# Side-chain edits in a minibinder against a putative HhH-GPD family protein

The target is a putative HhH-GPD family protein from Actinomycetota, or possibly one domain of it: MPATLRLTGDAETDELLSRDPFALLTGMLLDQQIAMEVAFAGPRKIADRMAGFSVTKIAESDEDEFVELCVRKPAIHRYGASMARRVHTLARYVVDNYDGAAERIWREGDPDGAEVLKRLKSLPGFGDQKARIFLALLGKQLGVRPAGWREAAGSYGEADSHRSIADVTDAETLAKVREFKKAAKAAK

The starting design is a 92-residue minibinder: MIKKLRMKDYRSESPLENGPMVVLIDEDGNEVSAKGIDPVNREEYERFVEKNFGFLSDEEKEKVVKAIDEFFDNDDYYDEDEEDYSTDYDLE

A model of the two together, with the target as the first chain:
């Protein structure tokens, strides 16, 4: 089956991101201080080292053992131990608050866009910007469109734009998003 | 008075010790730094600042925490070929 998402260009990685909502959240969490396609490759690295990707397995694992897995070369992140602990914390949060079904964040109780944004901002490691980008990704690429989702996502919800990972569908759009982010950083 | 915050990579032979380092720079160019920040949430940033930079005024601490918070929620461009990144925040 072709993957819905094409964020990394690696078919097996993109397939994992497409089928596992927690893998997608993990990629978003790791998407800081490294290239976005490297961040979104992190879930596949975890899957390879744990014989599959499972929010429940991660949450139930010993944190120090999980950290050791994540820092093996190639590490999941340049801040390998810190980010591994954040992934572990996020997994426990999803188990404790959503019974291990990460998609309940945007589906449970049929929430509107503002409520989904609020829930995303409540995730450990997710601030306002990450939450808005993830909501845009849900609406633009996964067809998850709670009422008012574009407005709640702010500028990241803008149609026909190349502002974030939410707009990446192939190598061409990845390059455009890189150019946008590079220009925005240079303007600072 | 603290003029600038610089977020730098701290790297060692052990990947368990890699992480961000906060460098504060005053008006005279003097530097003080600390590592070991846990990038989880604002409460952790506040504890880190109180522990490592307790000499700062409450106003300065708030500015430092805001810059750290922005750093960990920023969607900036990162070139995968560059090994040593730093990001500066003006606190004036």
């Amino acid at each position: 089956m072709p993957a819905t998402l094409r964020l990394t260009g690696d078919a097996e990685t993109d397939e994992l991101l497409s089928r596992d909502p927690f893998a997608l959240l993990t990629g978003m969490l790791l998407d800081q201080q490294i290239a976005m396609e490297v961040a979104f490759a992190g879930p596949r690295k975890i899957a390879d080292r744990m014989a599959g990707f499972s929010v429940t397995k991660i949450a139930e694992s010993d944190e120090d053992e999980f950290v050791e897995l994540c820092v093996r070369k190639p590490a999941i992140h340049r801040y390998g131990a810190s980010m591994a602990r954040r992934v572990h914390t996020l997994a426990r949060y999803v188990v404790d608050n959503y019974d291990g079904a990460a998609e309940r964040i945007w589906r449970e109780g049929d929430p509107d866009g503002a409520e989904v944004l609020k829930r995303l901002k409540s995730l450990p490691g997710f601030g306002d910007q990450k939450a808005r980008i993830f909501l845009a990704l849900l609406g633009k690429q996964l067809g998850v469109r709670p009422a008012g989702w574009r407005e709640a996502a702010g500028s990241y919800g803008e149609a026909d734009s190349h502002r974030s990972i939410a707009d990446v569908t192939d190598a061409e759009t990845l390059a455009k998003v890189r150019e946008f982010k590079k220009a925005a950083k240079a303007a600072k | 008075m603290i003029k600038k915050l610089r977020m730098k990579d701290y790297r060692s032979e052990s990947p368990l010790e890699n992480g961000p380092m906060v460098v504060l720079i005053d008006e005279d160019g003097n530097e003080v730094s600390a590592k070991g920040i846990d990038p989880v949430n604002r409460e952790e940033y506040e504890r880190f600042v109180e522990k490592n930079f307790g000499f700062l005024s409450d106003e300065e601490k708030e500015k430092v925490v805001k810059a750290i918070d922005e750093f960990f929620d920023n969607d900036d461009y990162y070139d995968e070929d560059e090994e040593d990144y730093s990001t500066d925040y003006d606190l004036e």

The target site is largely basic. It includes a loop bearing R78 and Y79, a helix with R85 and R86, the glycine-containing turn from G125 to K130, and a positively charged stretch from R178 to K188. The target's D31–A35 loop and a helical patch around E68 and V71 also contribute.

All structures and effects described here are computed predictions, plausible but untested by experiment. Each step edits the best design so far, the incumbent, and is compared with it. Edited positions always belong to the binder.

## 1. F71->R and D76->T

The predicted effect of F71->R with D76->T is negative. Binder R71 keeps the contacts with target Q33 but loses the phenylalanine's packing against target Y79. Binder T76 rests against target K185 and cannot replace the aspartate's salt bridge to target K188. Either loss could matter, and neither edit is kept.

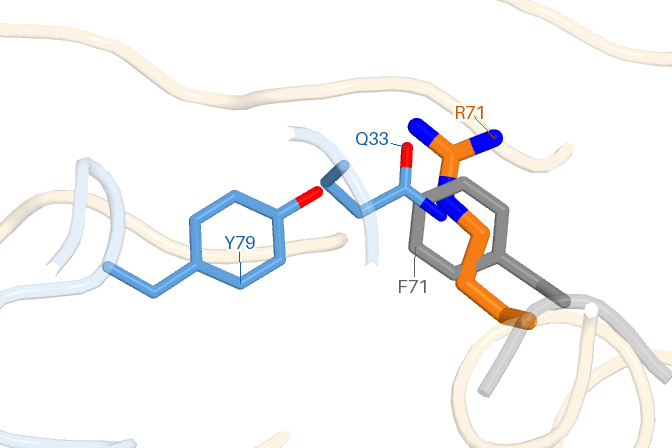
F71->R beside target Q33 and Y79, with the old side chain gray, the new one orange and target residues blue. Throughout, dashed lines are the polar contacts of just the one model drawn; the text follows the consensus of the predictions, so the two can differ.

## 2. G19->S

G19->S is predicted to be neutral. Glycine and serine alike only graze target Y79 from the second strand. New hydrogen bonds elsewhere, including one from binder Y85 to target Y79, bring no net advantage, and the starting design remains the incumbent.

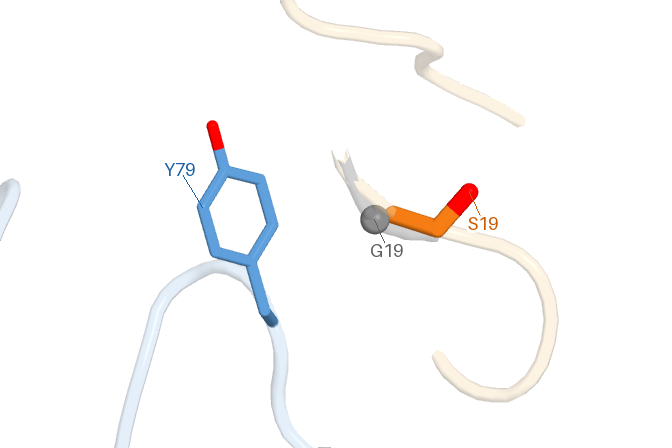
G19->S near target Y79.

## 3. N74->W

N74->W is predicted to be strongly deleterious. The loop asparagine makes only marginal contact with target Q129, yet with tryptophan the binder cannot be placed reliably. The indole may be too bulky here, although there is no dependable structure to confirm this. The edit is dropped.

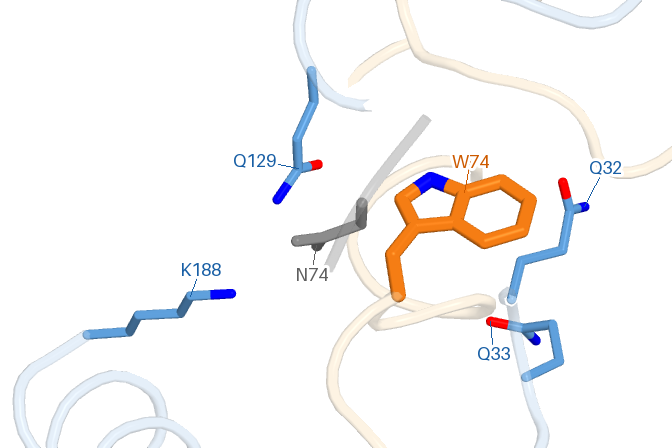
N74->W among target Q32, Q33, Q129 and K188.

## 4. L16->M and D73->M

Together, L16->M and D73->M are predicted to diminish binding sharply, and both are discarded. In the incumbent, binder L16 lies against target V71, while binder D73 hydrogen-bonds to the target backbone from G127 to K130. The variant has no well-defined bound arrangement. A carboxylate suits backbone amides at the start of a helix as methionine cannot, making D73->M the likelier cause, though it is not tested alone.

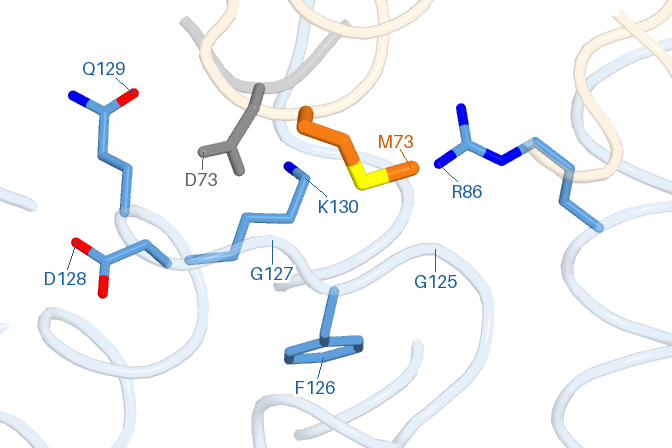
D73->M with target R86 and the G125–K130 segment.

## 5. N18->D

N18->D leaves predicted binding essentially unchanged and is not retained. This loop residue exchanges glancing contact with target R78 and Y79 for equally faint contact with target A81 and S82. Binder R11 gains a hydrogen bond to the backbone of target R78, while binder L16 leaves target V71, so the changes may cancel.

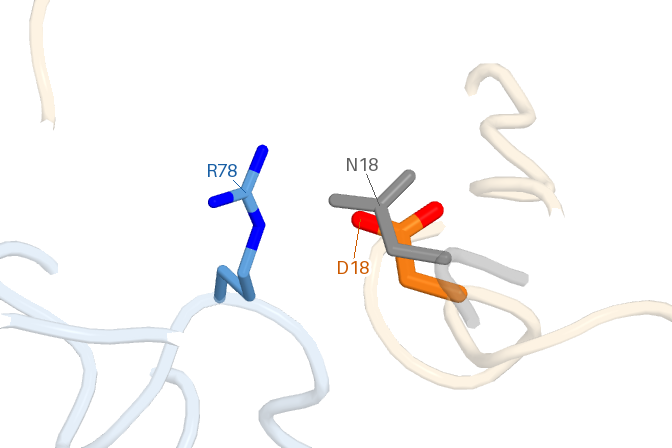
N18->D near target R78.

## 6. N74->S

N74->S is predicted to be beneficial and enters the incumbent. Like asparagine, serine only brushes target Q129, though it also approaches target D31–Q33. Nearby, binder F72 gains a backbone hydrogen bond to target Q32 and packing against target R86, which also bonds to binder Y45. Given the tryptophan result, a small side chain plausibly lets this segment settle closer.

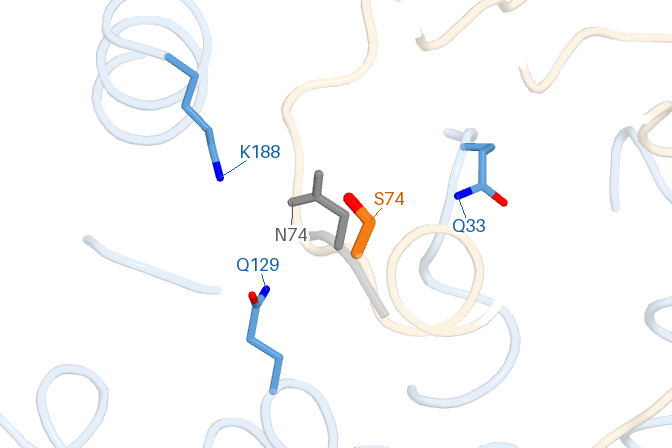
N74->S with target Q33, Q129 and K188.

## 7. L16->R and P39->A

The pair L16->R and P39->A is predicted to boost binding, and both edits are carried forward. Where leucine touched target V71, binder R16 lies along target V67 and forms salt bridges with target D64 and E68. Binder A39 preserves the proline's backbone hydrogen bond to target R86. Charge pairing with this acidic patch is an attractive explanation, but the alanine may also contribute.

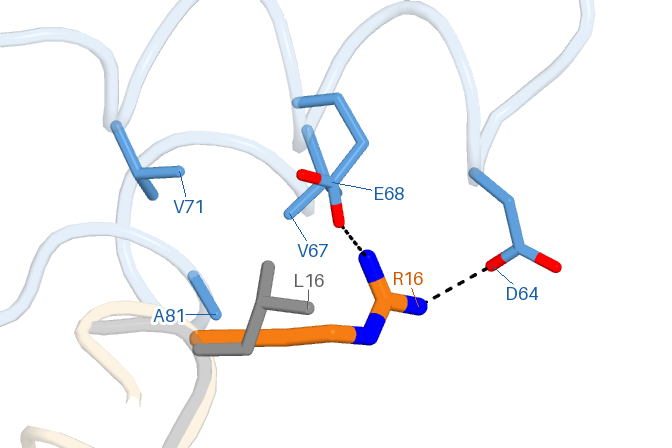
L16->R with target D64, V67, E68, V71 and A81.

## 8. D38->E and F71->S

For D38->E with F71->S, the predicted effect is strongly negative. Despite keeping its charge, binder E38 loses the aspartate's salt bridge and backbone hydrogen bond to target R85. Binder S71 scarcely reaches target Q33 and gives up the ring's contact with target Y79. Loosening both regions probably explains the decline, and the incumbent stands.

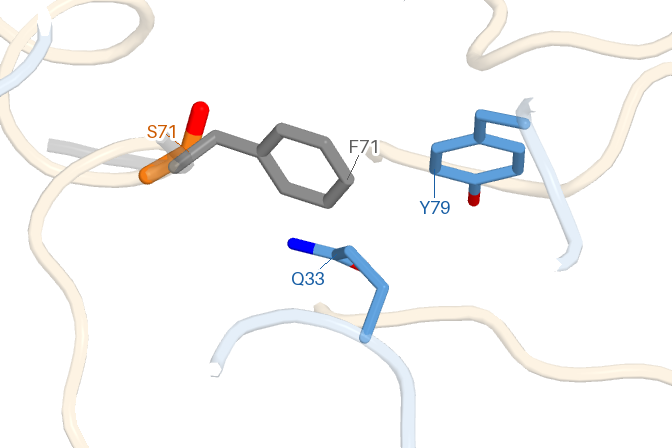
F71->S beside target Q33 and Y79.

## 9. D9->G and F71->D

For D9->G with F71->D, the predicted effect is positive, and this variant becomes the incumbent. Glycine removes the first strand's salt bridge to target R78 and hydrogen bond to target Y79. Binder R11 now packs against both residues, and binder N18 bonds to the backbone of target R78. Binder D71 trades aromatic packing for hydrogen bonds to target Q33 and, through its backbone, target Q32. Glycine may make room for its neighbours, but this step cannot separate the edits.

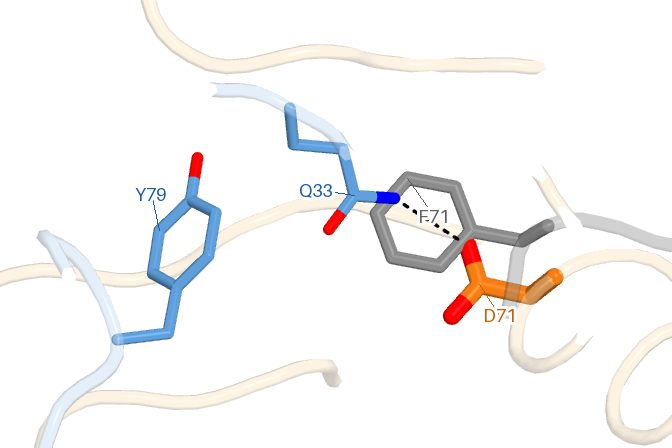
F71->D beside target Q33 and Y79.

## 10. G9->D

The reversion G9->D is predicted to be strongly deleterious, so glycine stays. The salt bridge to target R78 returns, but binder R11 and N18 lose the contacts just described. This isolates a benefit of glycine when D71 is present, and suggests that the neighbours' fit against the target loop outweighs the charge pair.

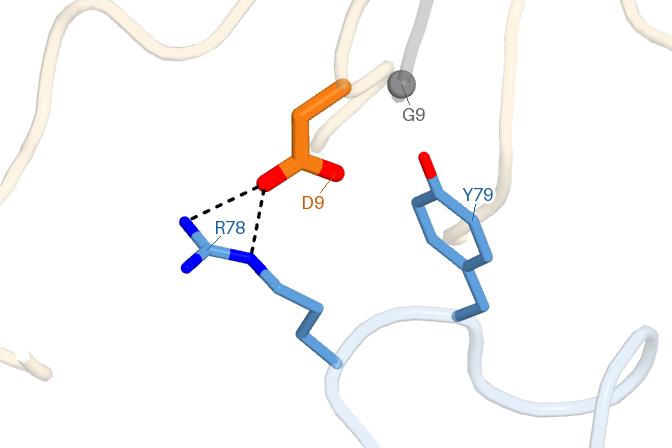
G9->D beside target R78 and Y79.

## 11. G9->D and G19->S

Combining G9->D with G19->S is predicted to diminish binding greatly. Binder D9 again engages target R78 and Y79, while binder S19 remains peripheral. The binder shifts on the target, and its R11 leaves target Y79. Step 10 suggests that the aspartate suffices to explain the loss. Neither edit is kept.

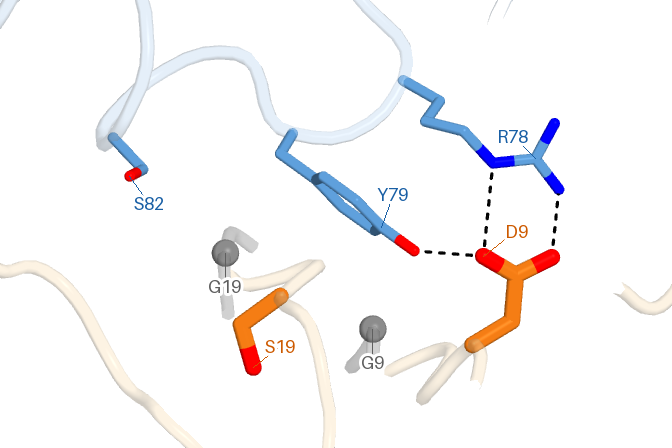
G9->D and G19->S with target R78, Y79 and S82.

## 12. G9->D and S12->P

G9->D with S12->P has a large negative predicted effect and is set aside. Position 12 makes no lasting target contact as serine or proline. Binder D9 pairs with target R78 while binder R11 loses its packing, which again implicates the aspartate and leaves the proline's share unknown.

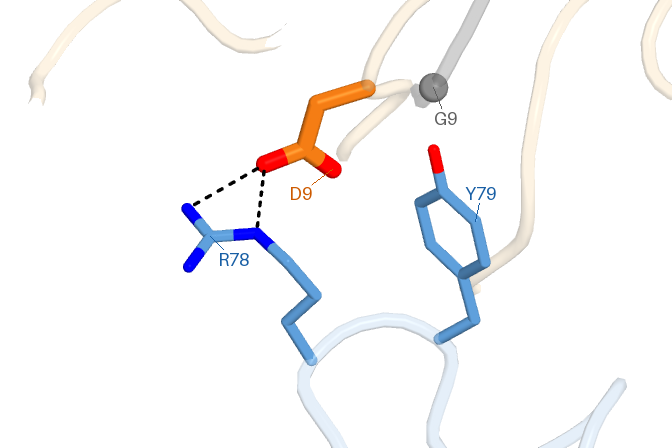
G9->D with target R78 and Y79.

## 13. P15->L and F72->W

P15->L and F72->W are jointly predicted to be highly deleterious, leaving the incumbent in place. Leucine touches target V71 just as proline does. Binder W72 still lies against target R86 and reaches target G125, but the backbone hydrogen bond to R86 disappears. Binder R42 also loses its bonds to the backbone of target K121 and F126. The larger ring may crowd this region, although an effect of the leucine cannot be excluded.

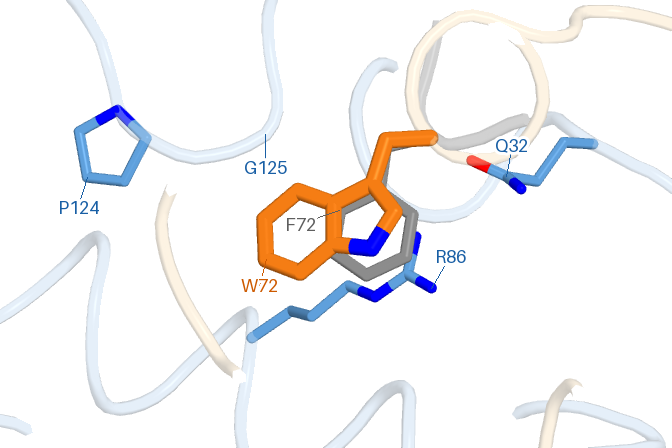
F72->W among target Q32, R86, P124 and G125.

## 14. S12->P and G19->S

S12->P with G19->S is predicted to diminish binding markedly, and neither is retained. Neither position has substantial target contact before or after, but binder R11 stops packing against target R78 and Y79. Proline could distort the loop carrying R11. Serine was neutral in step 2, but that earlier design does not establish its effect here.

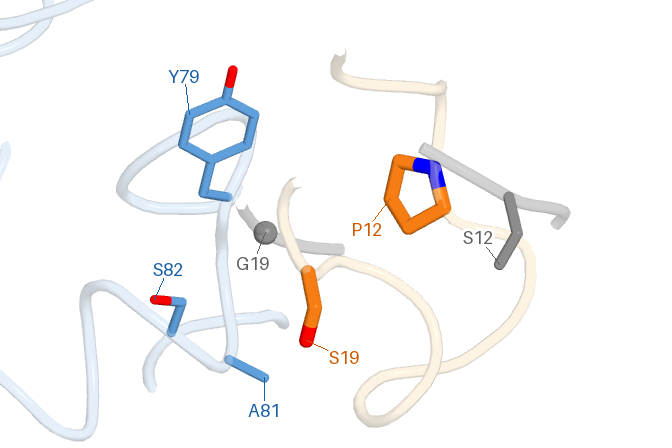
S12->P and G19->S with target Y79, A81 and S82.

## 15. Y78->I and Y85->K

The predicted effect of Y78->I with Y85->K is strongly negative, so both tyrosines stay. Binder I78 preserves the packing against target Q33 and K185 and the backbone pairing with target I34 and A35. Binder K85 abandons the tyrosine's contacts with target Q33 and Y79 and lies beside target K185. Lost aromatic packing and neighbouring positive charges suggest position 85 as the cause, without isolating it.

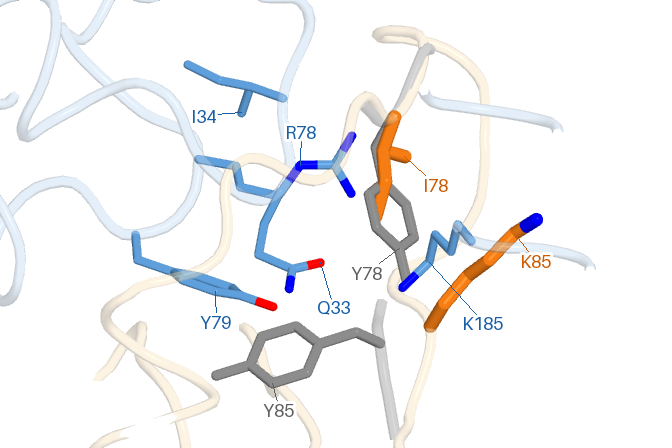
Y78->I and Y85->K with target Q33, I34, R78, Y79 and K185.

## 16. D73->N and Y78->D

D73->N with Y78->D is predicted to be severely deleterious, and both are dropped. No reliable complex emerges, so only the old contacts offer clues. Asparagine removes the charge facing the target's G127–K130 backbone, while aspartate removes the ring lying against target Q33 and K185. As in step 4, a need for binder D73 is plausible but unproven.

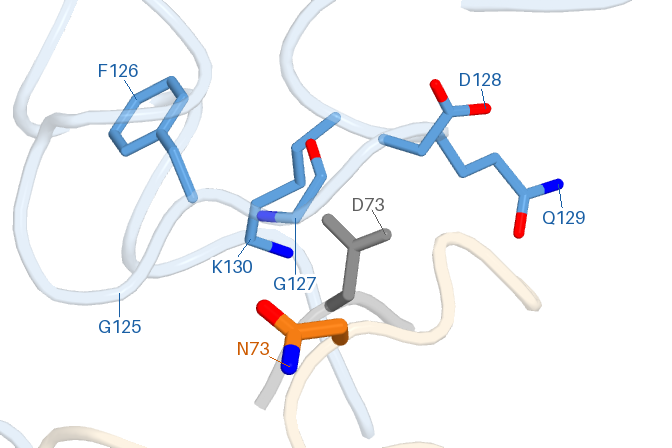
D73->N beside the target's G125–K130 segment.

## 17. D75->N and D79->H

D75->N with D79->H is predicted to be neutral, and the incumbent is unchanged. Binder N75 replaces a salt bridge to target K181 with a hydrogen bond and also bonds to target D31. Binder H79 loses the salt bridge to target K182 but keeps its backbone bond to target R78. The new hydrogen bonds may offset the lost charge pairs.

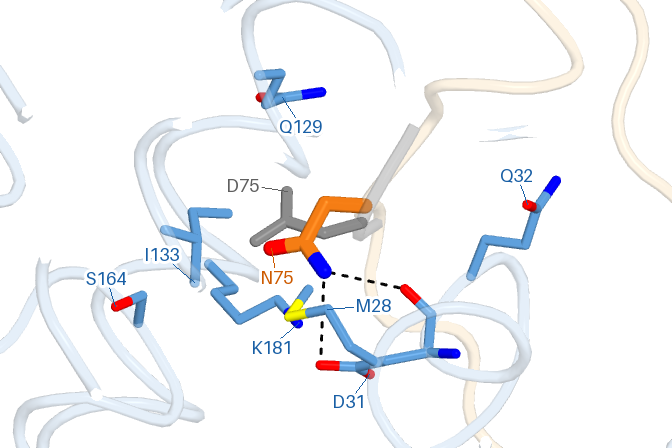
D75->N among target residues including D31, Q129, I133 and K181.

## The final design

The best design overall is the incumbent from step 9: MIKKLRMKGYRSESPRENGPMVVLIDEDGNEVSAKGIDAVNREEYERFVEKNFGFLSDEEKEKVVKAIDEDFDSDDYYDEDEEDYSTDYDLE

It carries D9->G, L16->R, P39->A, F71->D and N74->S. It is predicted to bind far better than the starting design, and its interface is modelled with confidence.

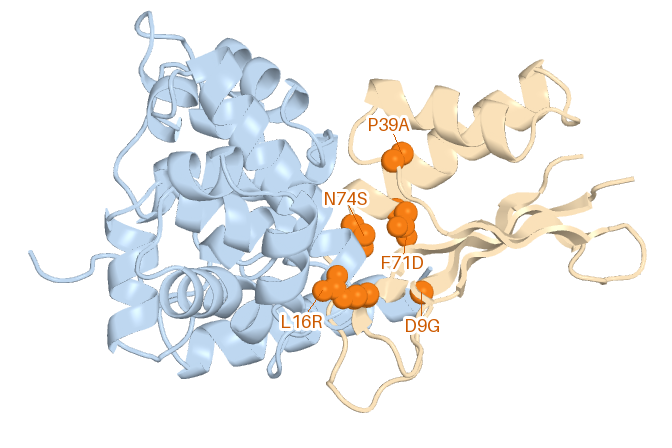
The final complex, with the target pale blue, the binder pale orange and side chains that differ from the start as orange spheres.

## What the predictions favor

The predictions favor an acidic and aromatic segment, binder positions 71–85, spread across the basic site. Binder D73 meets the target's G127–K130 backbone, while binder D76, E82 and D84 pair with target K188, K185 and R78, respectively. Binder F72 rests against target R86, binder Y77 and Y78 lie between the target's Q33–E37 and R178–K185 stretches, and binder Y85 covers target Q33 and Y79.

Around this core, small residues are favored: serine at position 74 and, alongside D71, glycine at position 9, where it appears to let binder R11 reach target R78 and Y79. Arginine at position 16, facing target E68, is favored together with alanine at 39. Positions 75 and 79 jointly tolerate asparagine and histidine.

The predictions argue against tryptophan at 74 and against restoring aspartate at 9, despite its salt bridge. On the weaker evidence of paired edits, they also discourage replacing D73, enlarging F72, lengthening D38, and placing proline at 12 or lysine at 85.